# Shaping a minibinder for an archaeal adenylyltransferase

A surface that mixes exposed hydrocarbon with charged and polar groups poses a double problem: a binder must cover the greasy patches without burying charges or hydrogen-bonding groups that lack a partner. An 84-residue helical minibinder faced such a site on nicotinamide-nucleotide adenylyltransferase from Candidatus Altarchaeota.

Target sequence: MRALVIGRFQPLHIGHVKMIEYAASKAQYLIIGLGSCNKSGEAENPFTAEERETMLKESLNIETPFEIKRIPDFEDNQKWMDWIRENINFDVLMTNSESETIIFQKAGYEVKTLPYYDRYLYSSTEVRKRILEDTDWNTLLPLGTIQTLEKTNGRHRIKTLNKSELADD

Starting binder: SKSPENMTVEELFEYIREQREKVISSPAEKALYEEVMDRVRESGEVKDMVLAYDVLNDVFEKYKKTASAEEIVELVLAELRELQ

A model of the two together, with the target as the first chain:
């Protein structure tokens, strides 16, 4: 059984890793869908698809064979679902997202619900907030994300992008 | 009115929001609803989320003032097993 898990990973955090590990334990093959792959360099999407793939590859330690598939944004949910159907071969979506569940079930796919892992602590928004505040941001991140942030000067990027967006208002 | 099976994804999102608003009258009821909703979703017994929400809303409206979250969840899952 081939499972699909989708996320933006902006950046990848421990909650994502735990979710992926759970999905991998229930599947024979895992497809990690990298959502919004065409967005980067903005406050809520600071990292490129390539940078996010590096975070995943250097943070995951799973026995299940897997691949990463880049999923672009589309103007509506039907075009997004049509692209996925044409380009990703999977049997079941595994997600904790209400909207993903509804979209995929309406398209005729099987959906299995993933648990949340401390959903109010582990979020990309909370990670970015702690980076801006210079507080314990690293406690939320796997090693591969920390190393990627260091290699790319990613914390400075997050700070700069948030100053620029505030100035625009 | 249009049945859920004939709605677009966007119409379904609006339908779900509207039906949910009809059964929640207070912040305490919202908290209870969300706990029930999360437990039902995480049960692994939902094959059709829109159907599950319709069942959940009916049971919630009937029992929100007298039953615990656990009791409401069990009633919802029992009905889903018969409908699915």

All structures and effects on binding were computed rather than measured, each verdict reflecting how a predicted interface was rated.

## 1. L12I

Our calculations indicated that L12I disfavored complex formation. In the binder's first helix, Leu12 lay against target Ile102 and Lys106. Isoleucine kept both contacts, but binder Ile16 lost its contact with target Ile102. Branching closer to the backbone may have disturbed the local fit. The starting design remained the running best.

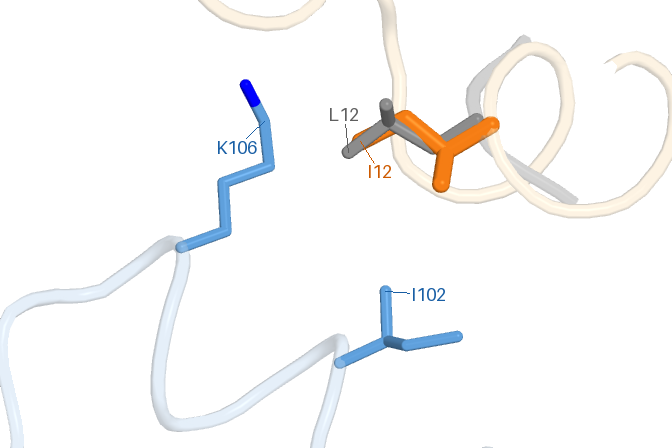
L12I beside target Ile102 and Lys106, with the old side chain in gray, the new one in orange and target residues in blue. Here and below, any dashes link polar atoms that lie close in one sampled model; only those that persist from model to model count as bonds in the text.

## 2. E42L

The predicted binding outlook for E42L was positive. Glu42, in the binder's second helix, had only grazed target Thr113 and Tyr116, whereas leucine settled against Thr113 and Pro115. Binder Val9 also gained contact with target Lys106. A nonpolar side chain probably suited the threonine methyl group and proline ring better than a carboxylate did. E42L was carried forward.

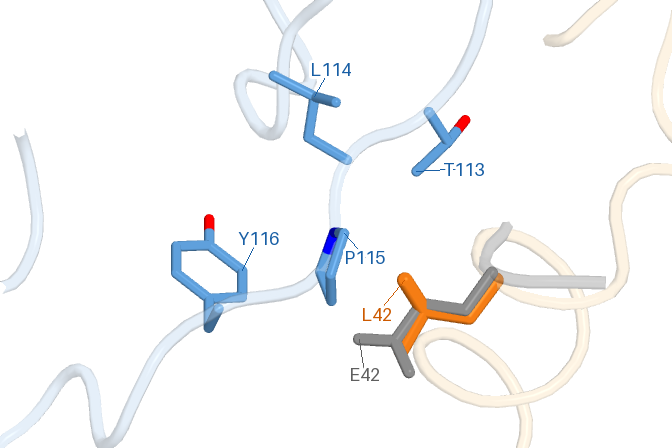
E42L with target Thr113, Leu114, Pro115 and Tyr116.

## 3. Y53R

Taken on its own, Y53R appeared to disfavor modelled binding strongly. Tyr53, in the binder's third helix, had rested against target Glu98 and hydrogen-bonded to it. Arginine could in principle pair with that glutamate, but this variant could not be placed reliably and was discarded. The tyrosine's contacts may have been supporting the current pose.

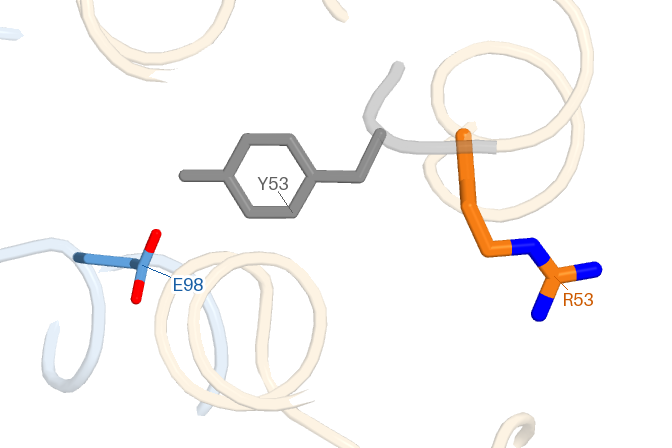
Y53R with target Glu98, the variant superimposed on the earlier design's pose.

## 4. L12W

Consider L12W, which greatly worsened predicted binding. Where binder Leu12 had fitted against target Ile102 and Lys106, the tryptophan variant gave no trustworthy arrangement of the complex. The indole was perhaps too bulky for the space, and leucine stayed.

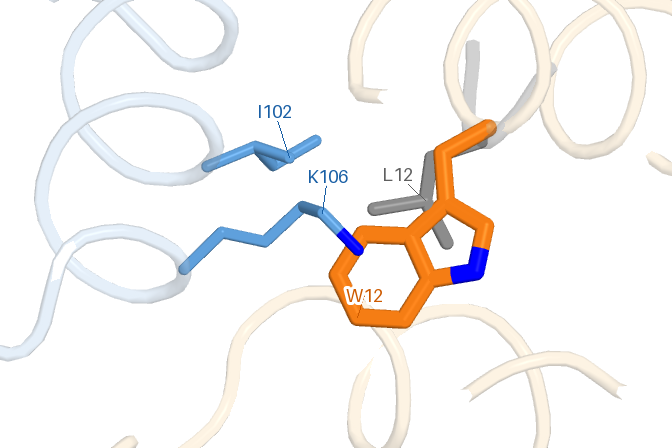
L12W with target Ile102 and Lys106.

## 5. M49F

Benchmarked against the running best, the M49F variant ranked far lower for predicted binding. Met49, in the binder's third helix, had covered target Thr101 and Ile102 while its backbone hydrogen-bonded to target Gln105. With phenylalanine, the binder's placement became uncertain. A rigid ring may not have followed the surface as flexible methionine did, and the mutation was dropped.

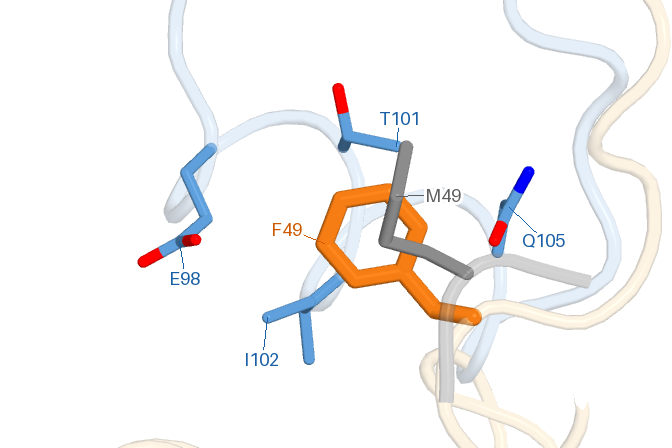
M49F superimposed on the earlier design's pose, with target Glu98, Thr101, Ile102 and Gln105.

## 6. L12I

L12I, now on the background carrying E42L, was a predicted regression from the running best. Binder Leu12 had sat against target Ile102 and Lys106, but isoleucine scarcely reached either. Since the two side chains are isomers, shape rather than greasiness probably made the difference. Leucine was again retained.

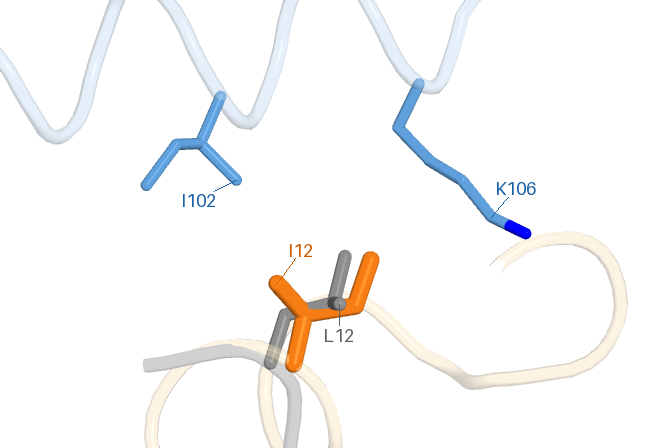
L12I next to target Ile102 and Lys106.

## 7. D38E

Our calculations indicated that D38E strongly disfavored complex formation. Asp38, in the binder's second helix, formed a salt bridge with target Arg119. Glutamate preserved it, but binder Leu12 lost contact with target Ile102. Accommodating the extra methylene may have strained the fit elsewhere, although these contacts hardly explained so large a penalty. Aspartate stayed.

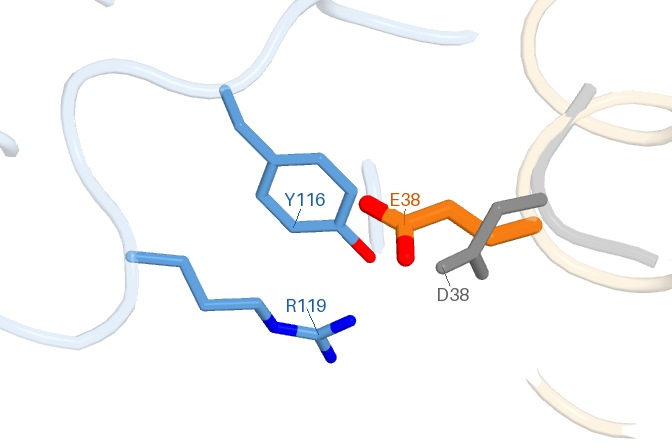
D38E with target Tyr116 and Arg119.

## 8. F13T+K30E

For F13T+K30E, the computed binding outlook was positive. In the binder's first helix, Phe13 had covered target Ser99, Ile102 and Ile103, and the smaller threonine instead hydrogen-bonded to Ser99. Position 30, in the second helix, made no lasting target contact as either lysine or glutamate.

The binder also shifted. The backbones of its Pro4 and Met7 gained hydrogen bonds to target Asn77, while binder Glu10 lost its bond to that residue's backbone, and binder Met7 and Val9 let go of target Lys106. Removing the ring may have allowed this reseating, but neither mutation was tested alone. Both were carried forward.

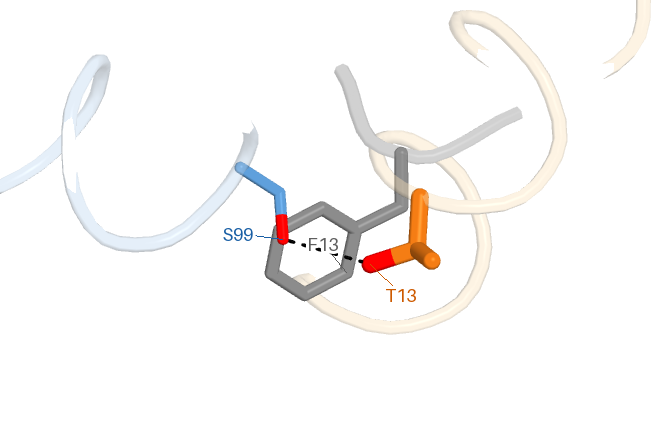
F13T with target Ser99, the old binder superimposed on the new pose.

## 9. L83E

By itself, L83E appeared binding-neutral in the predictions. Position 83, in the binder's fourth helix, engaged the target neither before nor after, which probably explained why a new charge mattered little. The mutation was not kept.

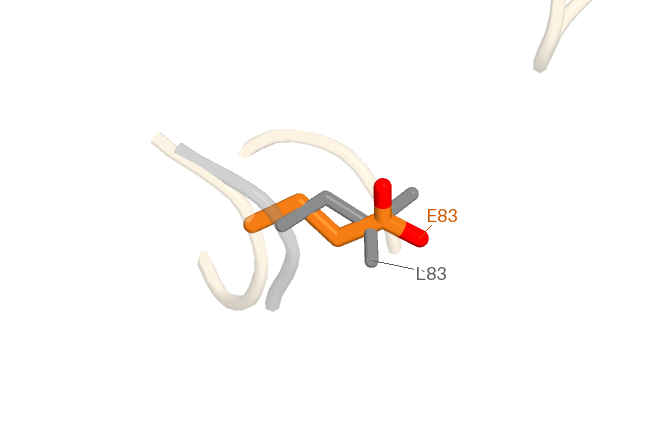
L83E, with no target residue near enough to draw.

## 10. L42I

Consider L42I, which worsened computed binding. Binder Leu42 had lain against target Thr113 and Pro115, whereas isoleucine only brushed Thr113. Leucine branches farther from the backbone and probably delivered its methyl groups to this patch more effectively. It remained in place.

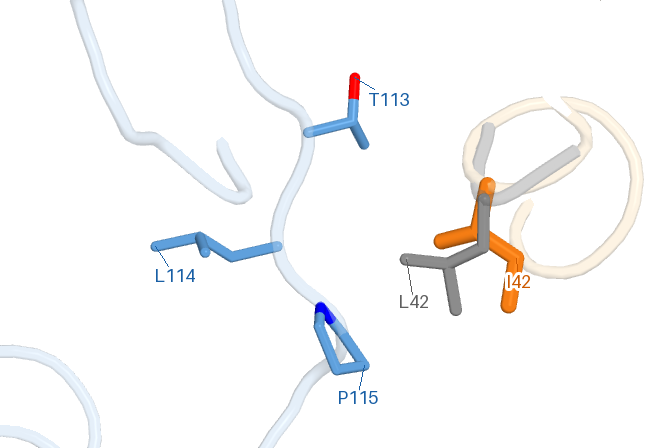
L42I with target Thr113, Leu114 and Pro115.

## 11. L42E

Compared with the running best, the L42E variant ranked lower for predicted binding. Restoring the binder's original glutamate removed the packing against target Thr113 and Pro115. Binder Asp38 also lost its salt bridge to target Arg119, and binder Arg41 its hydrogen bonds to target Thr113 and Leu114. Leucine, which was retained, seemed to steady the polar contacts around it.

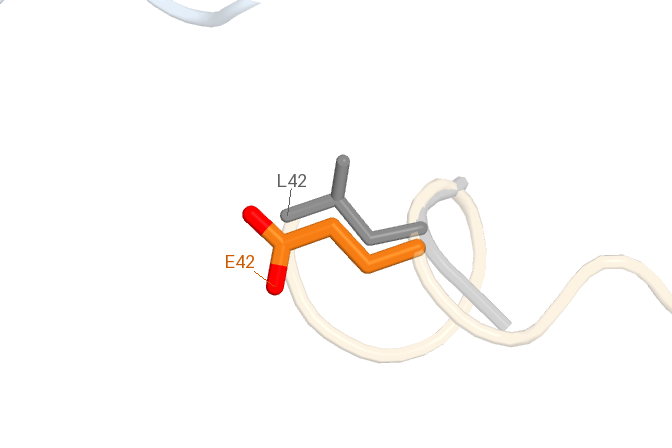
L42E, with the old binder superimposed on the new pose and no target residue near enough to draw.

## 12. K47R+M49L

K47R+M49L registered as a computed regression from the running best. Lys47, in a binder loop, had only skimmed target Gln105, and as arginine this position bonded to it through the backbone. Binder Leu49 kept methionine's contacts with target Thr101, Ile102 and Gln105 and added Glu98.

The pose moved, giving binder Val46 and Tyr53 hydrogen bonds to target Gln105 and Glu98, respectively, but breaking those from binder Pro4 and Met7 to target Asn77. The losses may have outweighed the gains. Neither mutation could be blamed individually, and both were dropped.

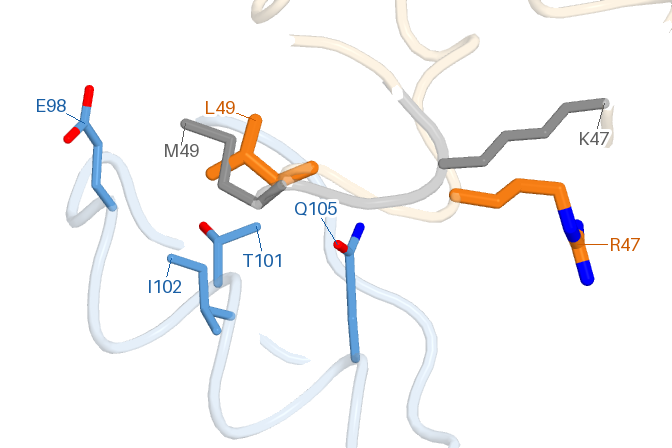
K47R+M49L with target Glu98, Thr101, Ile102 and Gln105.

## 13. Y53R

Our calculations indicated that Y53R, on the background now carrying F13T+K30E, favored complex formation. Binder Tyr53 no longer had a stable target contact. Arginine lightly touched target Glu98 and Ile102, and binder Met37 gained packing against that glutamate.

Unlike in variant 3, the tyrosine had no hydrogen bond to the target to lose, and a positive charge near the carboxylate may have helped even without a salt bridge. The same mutation thus fared differently in different surroundings. Y53R was carried forward.

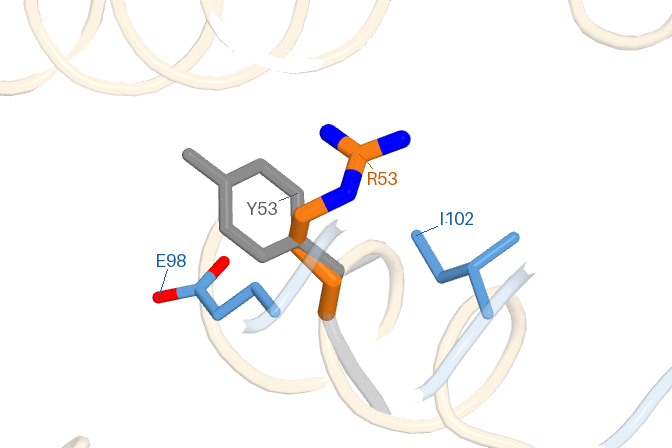
Y53R with target Glu98 and Ile102.

## 14. D48L

The modelled binding outlook for D48L was neutral. At this binder loop position, aspartate and leucine alike only grazed target Gln105. Binder Arg20 lost its salt bridge to target Glu98, and binder Arg41 its hydrogen bonds to target Asn96 and Thr113. The contacts did not explain why those losses cost so little. Aspartate stayed.

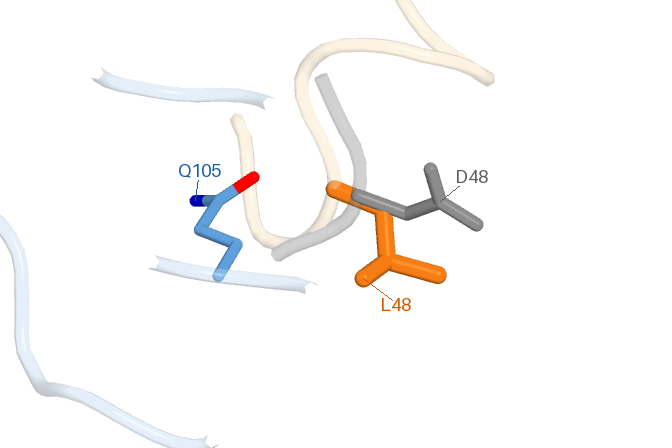
D48L with target Gln105.

## 15. E5D

Taken alone, E5D appeared to leave predicted binding about the same. Glu5, in the binder's N-terminal loop, formed a salt bridge with target Lys106. Aspartate preserved it and added contact with target Gln78, suggesting that charge mattered more than length here. The running best kept glutamate.

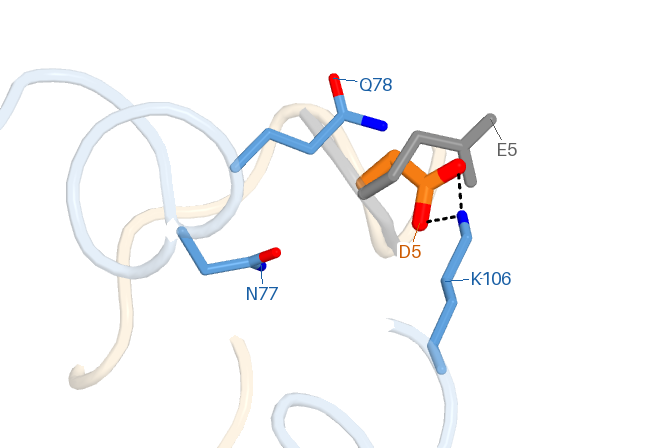
E5D with target Asn77, Gln78 and Lys106.

## 16. M37L

Consider M37L, which left computed binding essentially alone. In the binder's second helix, methionine and leucine both leaned against target Glu98, so either nonpolar side chain apparently sufficed. The mutation was not adopted.

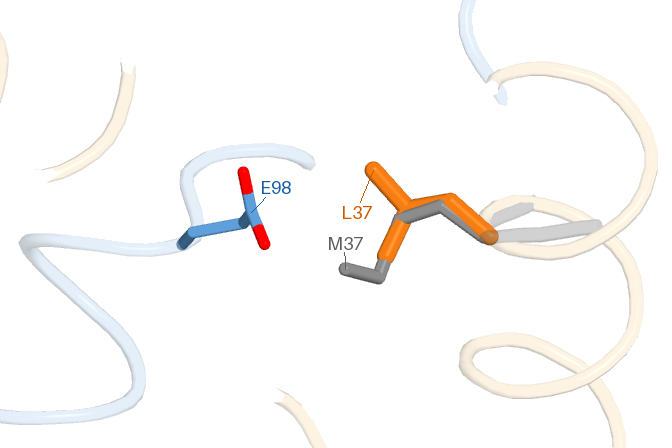
M37L with target Glu98.

## 17. E5Q+I16V

Set against the running best, the E5Q+I16V variant ranked far lower for predicted binding. Neutral glutamine at binder position 5 gave up the salt bridge to target Lys106. In the first helix, the shorter valine lost Ile16's packing against target Glu98 and Ser99.

The binder shifted, its Met7 losing a hydrogen bond to target Asn77 and its Val9 leaving target Asn77 and Ile103. Lost charge, lost reach or both could have been responsible. The pair was discarded.

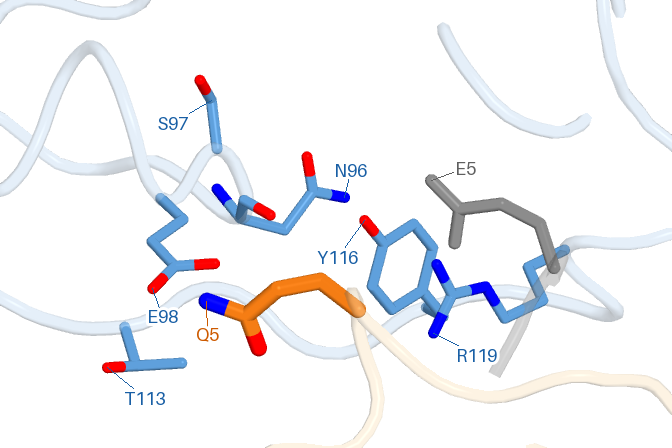
E5Q with target Asn96, Ser97, Glu98, Thr113, Tyr116 and Arg119, the old binder superimposed on the new pose.

## 18. E5I

E5I was a large predicted regression from the running best. Binder Ile5 still touched target Lys106 but could not pair with its charge. Binder Pro4 lost its hydrogen bond to target Asn77, and binder Val9 its packing against target Asn77 and Trp80. New contacts from binder Arg41 to target Ser97, Glu98 and Thr101 did not compensate.

Together with the aspartate and glutamine variants, this suggested that a negative charge at position 5 helped hold the N-terminal loop against the target. Glutamate stayed.

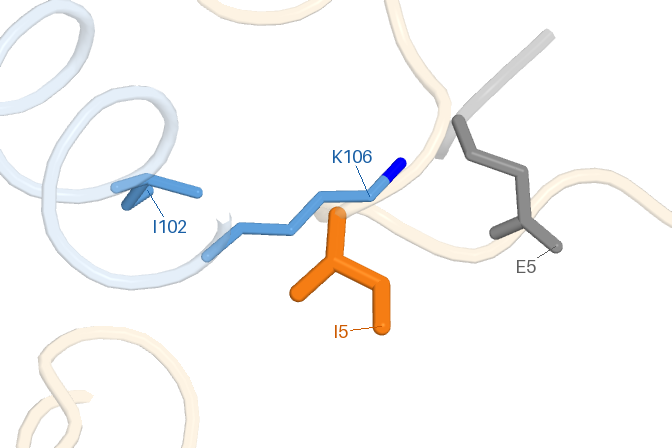
E5I with target Ile102 and Lys106, the old binder superimposed on the new pose.

## The overall best design

Variant 13 was the overall best, carrying F13T+K30E+E42L+Y53R. It ranked far above the starting design for predicted binding, and its interface was modelled with confidence.

Final binder: SKSPENMTVEELTEYIREQREKVISSPAEEALYEEVMDRVRLSGEVKDMVLARDVLNDVFEKYKKTASAEEIVELVLAELRELQ

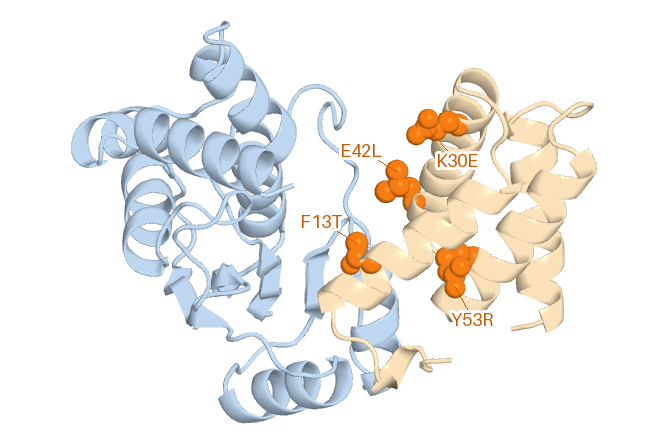
The final complex, with the target in pale blue, the binder in pale orange and side chains that differ from the start as orange spheres.

## What this target wants from a binder

The predictions favored aliphatic packing supported by complementary charges. On the binder, that meant glutamate or aspartate at position 5 for target Lys106, aspartate at 38 for target Arg119, and leucine at 42 for target Thr113 and Pro115. Leucine was also preferred at position 12, although it was tested only before it shifted onto target Ser99 and Ile103. Binder Met49 covered target Thr101 and Ile102, while position 37 accepted methionine or leucine.

In the final model, binder Val9 lay against target Asn77, Trp80 and Ile103, and binder Ile16 against target Glu98 and Ser99. Hydrogen bonds joined the backbones of binder Pro4 and Met7 to target Asn77, and binder Thr13, favored jointly with Glu30, to target Ser99. Binder Arg20 and Arg41 added polar contacts, though some could be lost at little predicted cost. Arginine at 53 helped only once the tyrosine there had disengaged.

The predictions argued against isoleucine at binder positions 12 and 42, tryptophan at 12, phenylalanine at 49, glutamate at 38 or 42, and removing the charge at 5. Against this target, they favored side chains that matched the surface in reach and branching as well as in chemical class.